Interviewer: The site's most distinctive residue is a loop arginine on the target, an alphaproteobacterial type IV restriction endonuclease Mrr domain-containing protein. The binder is a nanobody, numbered sequentially.

Target: MINGEAARRKVATAFAEAVDELVRDRMDGLVEEPDITSRLGQRLEDRFDGQILAGHRVRVISETVTSHGRGSLEKPLGADLYVALSVEDACGLTTTKGVLIQAKRRDRLDPAGLSKQCRRMMHVTRKGSVAWIYTRTGVDVVRATDTTKKEWPVLSASQFFDAVLKCTLGDLRRVPNGSFGNRRALKAMLEKMGADNAIWLELQEQ

Starting binder: QVQLQESGGGLVQAGGSLRLSCAASGSVSGIKDMGWYRQAPGKQREFVAISDSGSTSYAGSVKGRFTISRDNAKNTVYLQMNSLEPEDTAVYYCNVLTRDNMYWGQGTQVTVSA

Predicted starting complex, target first:
């Protein structure tokens, strides 16, 4: 998706640092997972929207479920967060990856329960489903397919964003319709995927 | 790879104490946190305690009775269990998070008799 390994890794690290910092700041034991996850969109907007990162202009929009949209949660796929990541190259060609995320605090982790939630998400997207584990040092990521194993391979947040940007993680079909910035399309994905929060990140090569 | 060796389980009367140990060996430089889960007969595995970089967390059911500690030089985590009750009877599992993986121990049986 991004041209050049160095640029891709810089972008992945920058997004990971912002996510990890938000989580670290809120893991002091007084904050439950939904209060952390619901703030990710605004943090990414504040940090990156309109900024240039490794030769790419960044744009960010986000949506959350209101009480009126909770009907989809009663048929839950188990997701806390949906992330779409788009890269537009210099020729104007856009590639988008969608990721469906179940988030858990490390000190609230129930492995069997998480595995059950991940299996439900895999019915929607197998390659696009992950668990984010919130720790005192940031976010650790487990692929949904790995939550049934005896030992769970773990990615850092940086490795997670790098994997999405190099197309080894995420789903090309579970993406918002139309061009970046369409909040109605993002909200439709939030409801369709059964997620409480949705974030759409765009990188436009300059 | 990380290998985990648990010890310290056994049979104890209600009101008694036990100390569990879990020693990690192998590629231990990447350990982020170490902790304990337990599984009582017929129940799901549940969180007990976790120790990371100078911070600890406990399940509500064990707070005040159990103390987790960590010897970073030996890559070993301990669970001091005081005022044991029959409800604490379970297999206790060491759980270790590294930069690359999450590991589970084989488990050690703790039995608390009335």

What meets that arginine?

Designer: Target R106 forms a salt bridge with binder D33, hydrogen-bonds to N95 and lies against I50 and L97. Every structure and binding verdict here is computed, not measured.

Interviewer: What does M102Y do to the strength of the complex?

Designer: It weakens it greatly, by prediction. The CDR3 methionine rests against target L109 and W152, with a backbone hydrogen bond to W152. Tyrosine yields no reliable placement; perhaps a rigid ring cannot fit where a flexible chain does.

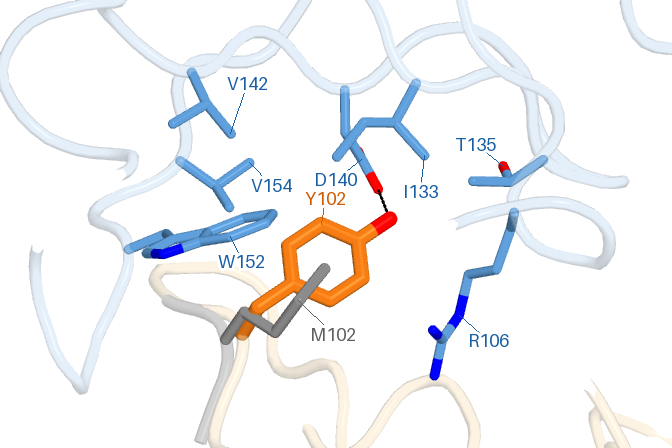
M102Y near target R106, I133 and W152, with the old side chain gray, the new orange and target residues blue. Only one of the repeated predictions is pictured each time, with dashes for its possible hydrogen bonds; some don't hold up in repeat predictions, and the text doesn't count them.

Interviewer: Does D33P+I50Y+L97F make the binder stick better?

Designer: No, predicted binding is far worse, with no dependable docking. All three original residues meet target R106, and proline cannot replace the aspartate's salt bridge, but no single mutation can be blamed.

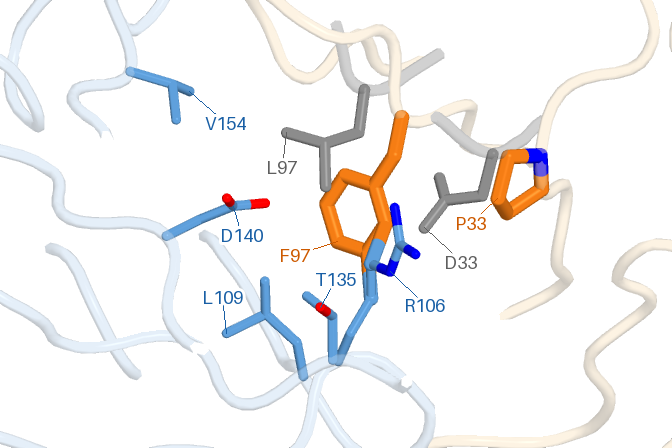
L97F and D33P with target R106, L109 and D140.

Interviewer: Indicate whether L97G+R99F+Y103D raises, lowers or preserves binding.

Designer: It lowers it sharply in the model. Glycine gives up leucine's contact with target V154 and most of that with R106. Position 99 only grazes V154 either way, while D103 replaces a ring against target E151 with a like charge. Lost packing and repulsion may both contribute.

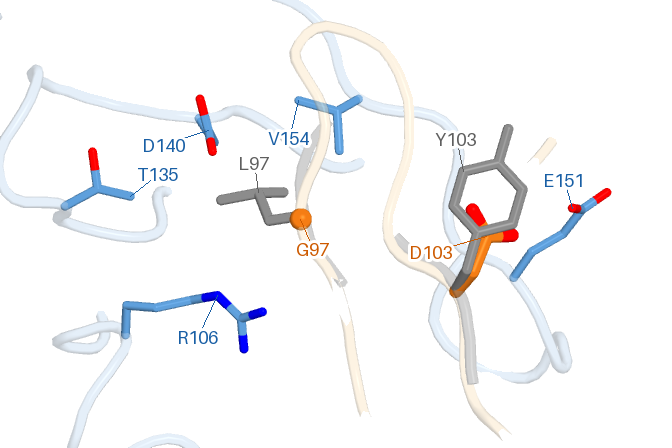
L97G and Y103D with target R106, E151 and V154.

Interviewer: What is your best estimate for I50D?

Designer: It preserves binding, by this estimate. In CDR2, a nonpolar contact with target R106 becomes salt bridges to R106 and R136. Hydrogen bonds from binder K32 to target T137 and binder S57 to target D107 disappear, possibly cancelling the gain.

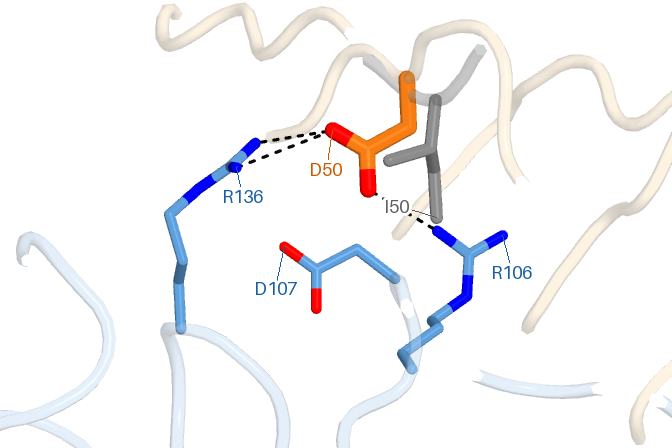
I50D with target R106, D107 and R136.

Interviewer: What does D100F do to the complex?

Designer: Nothing notable is predicted. This CDR3 position hydrogen-bonds to target V154 backbone to backbone, which phenylalanine does just as aspartate did.

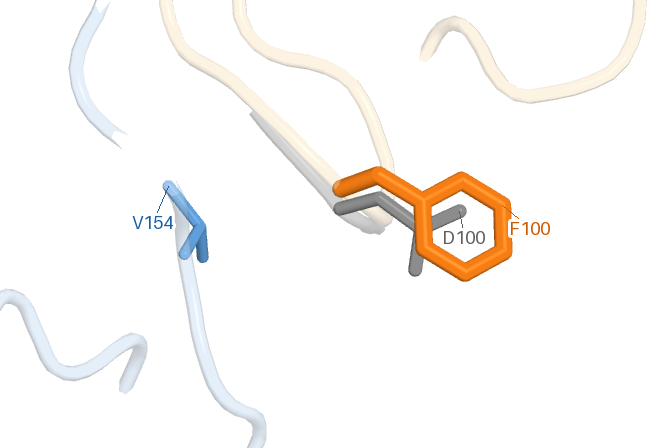
D100F beside target V154.

Interviewer: Does M102W improve binding?

Designer: No, it makes computed binding much worse. Tryptophan keeps methionine's contacts with target L109 and W152 and adds R106 and I133, so the contacts don't explain the loss. Taken with tyrosine, it suggests that aromatic bulk suits this position poorly.

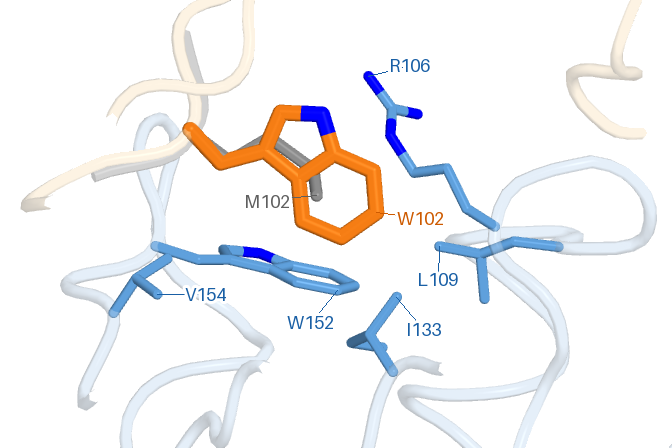
M102W among target R106, L109, I133 and W152.

Interviewer: Does S55E raise, lower or preserve binding?

Designer: It preserves it, as modelled. The CDR2 glutamate still touches target R136 but loses serine's hydrogen bond and forms no salt bridge, while binder D52 loses its own bridge to R136. A nearby opposite charge does not guarantee a pairing.

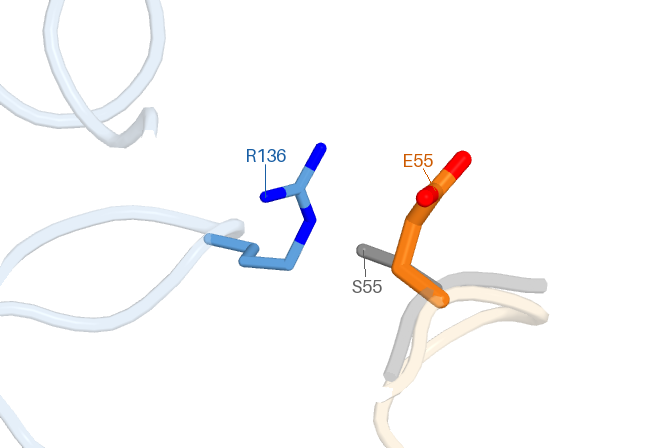
S55E beside target R136.

Interviewer: Could you estimate the effect of D33Q+I50Q+M102I?

Designer: It weakens binding severely, by this estimate, and leaves the placement uncertain. The glutamines remove a charge and a nonpolar surface facing target R106, while a branched chain replaces the methionine against W152. Any of these could be responsible.

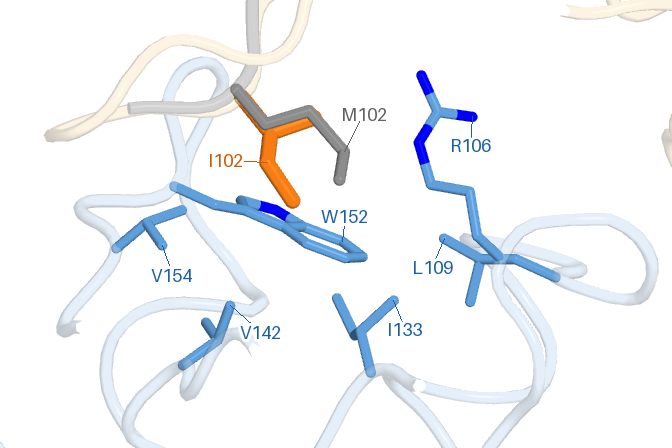
M102I with target L109, I133 and W152.

Interviewer: What does D100V do?

Designer: Nothing notable, by prediction. The backbone bond to target V154 survives again, so the side chain seems to matter little.

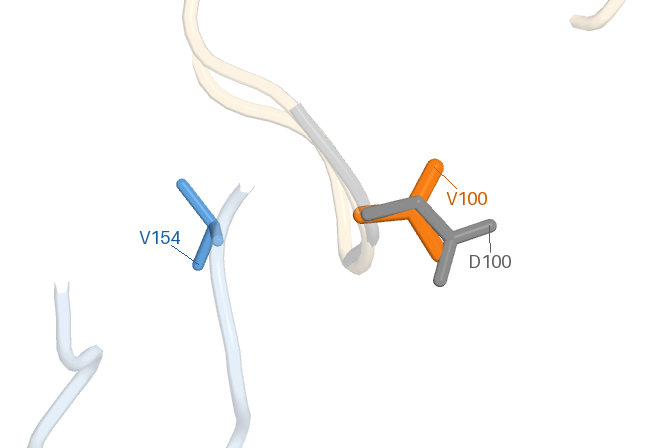
D100V beside target V154.

Interviewer: Does S57T make the binder stick better?

Designer: Yes, it improves predicted binding, and this variant becomes the parent. Serine in CDR2 hydrogen-bonds to target D107, whereas threonine only brushes D107 and R136. Binder framework residues Q44 and R45 gain contacts with target D110 and P111, but they also do so with I50D, so the benefit has no clear explanation.

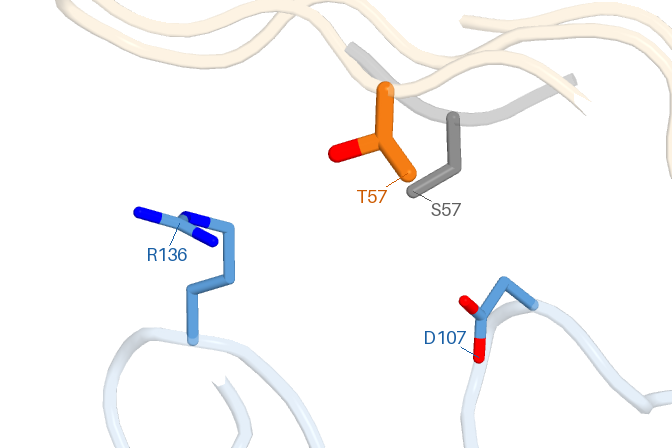
S57T with target D107 and R136.

Interviewer: Indicate which way L97W moves binding on that parent.

Designer: It raises it in the model, and the mutation is kept. The parent's CDR3 leucine touches only target R106. Tryptophan also reaches L109, I133, D140, V142, W152 and V154, and hydrogen-bonds to D140. Its broad ring plausibly fills a largely hydrophobic hollow, with the ring NH satisfying the acid. Binder Y37 meanwhile shifts its hydrogen bonding from target R106 to the L109 backbone.

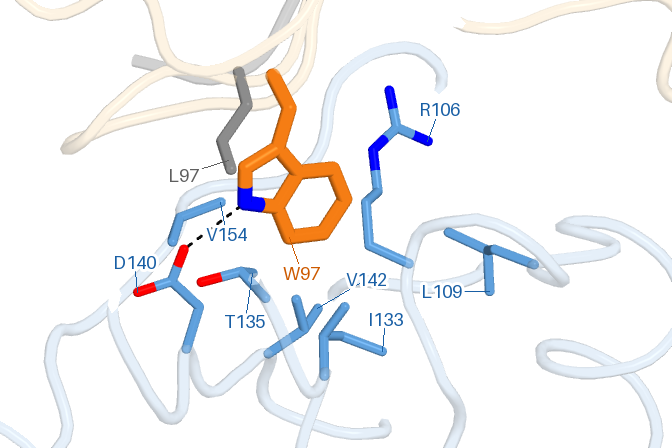
L97W among target R106, I133, D140, V142 and V154.

Interviewer: What is your estimate for N95F?

Designer: It weakens binding heavily, by this estimate, with no trustworthy arrangement of the complex. Asparagine, at the base of CDR3, hydrogen-bonds to target R106. Phenylalanine cannot, and may crowd the arginine too.

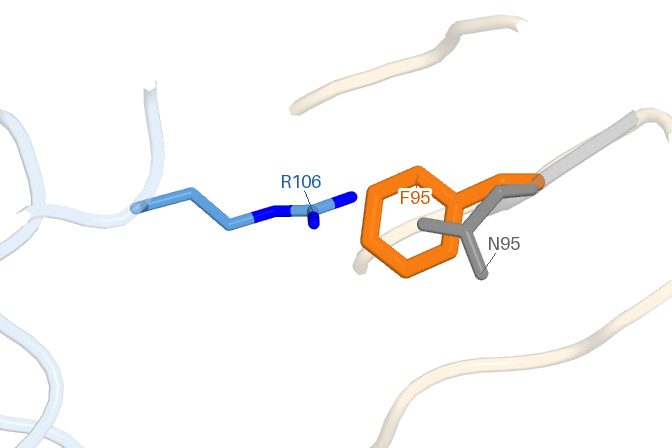
N95F, laid onto the parent's pose, beside target R106.

Interviewer: What does S53H+N95A+D100N do to the complex?

Designer: It weakens it greatly, by prediction. H53 gains a contact with target T137 that serine lacked, and N100 keeps the backbone bond to V154, but A95 loses the bond to R106. The binder shifts, and its K32 lets go of target T137 and D140. Losing N95 is a plausible cause, though not isolated here.

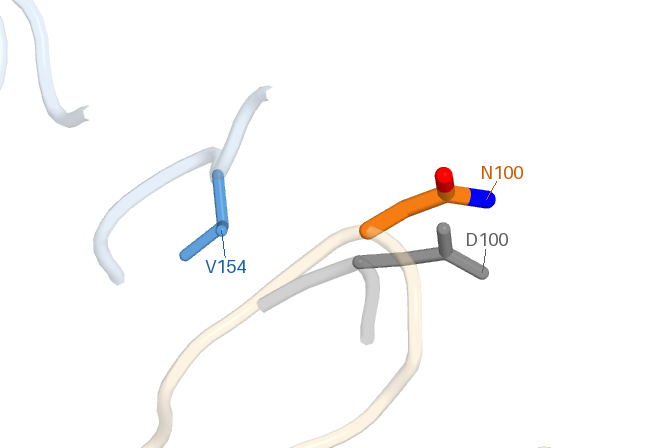
D100N beside target V154.

Interviewer: Does D52Y+N95W+W97I help the binder stick?

Designer: No, modelled binding is much worse, and no convincing complex emerges. The variant replaces the acid against target R136, the amide bonded to R106 and the ring reaching D140. Their shares of the loss cannot be separated.

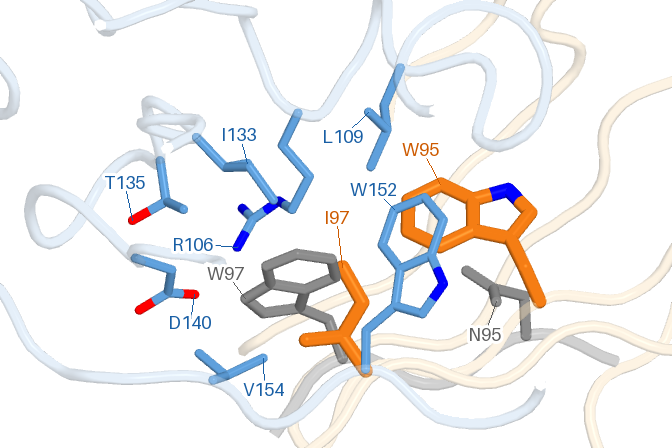
W97I and N95W with target R106, I133 and D140.

Interviewer: Does T56P+D100Y+Y103R raise, lower or preserve binding?

Designer: It raises predicted binding, and all three are kept. Position 56 makes no lasting target contact before or after, and Y100 retains the backbone bond to target V154. R103 keeps tyrosine's contact with target E151 and adds a salt bridge. That is an appealing explanation, but the mutations are not tested separately.

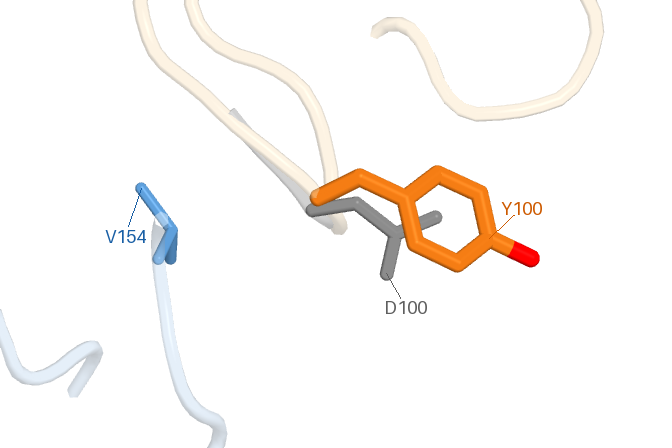
D100Y beside target V154.

Interviewer: Which design is best overall?

Designer: The one carrying T56P+S57T+L97W+D100Y+Y103R. It is predicted to bind far better than the start, with a confidently modelled interface.

Final binder: QVQLQESGGGLVQAGGSLRLSCAASGSVSGIKDMGWYRQAPGKQREFVAISDSGSPTYAGSVKGRFTISRDNAKNTVYLQMNSLEPEDTAVYYCNVWTRYNMRWGQGTQVTVSA

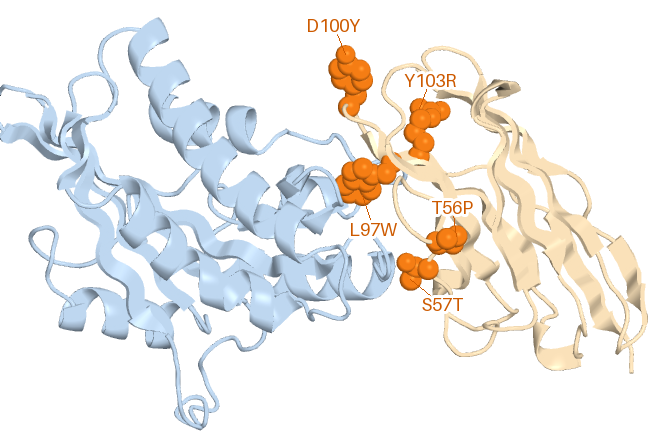
The final complex, with the target pale blue, the binder pale orange and side chains that differ from the start as orange spheres.

Interviewer: What does this target want from a binder?

Designer: The predictions favor keeping an acid at binder 33 and a small amide at 95 facing target R106, with tryptophan at 97 reaching the hydrophobic residues and D140. They favor flexible methionine at 102, threonine at 57 and probably a positive charge at 103, opposite target E151.

Around that core, the best model pairs binder K32 with target D140 and binder D52 with target R136, while framework Y37, F47 and W104 rest against the target's D107 and P111. Position 100 binds through its backbone and accepts varied side chains. Acids at 50 or 55 are tolerated without predicted gain.

The predictions argue against aromatic rings at 95 or 102 and, less certainly because they come from combined mutations, against shrinking 97, neutralizing 33 or placing an acid at 103.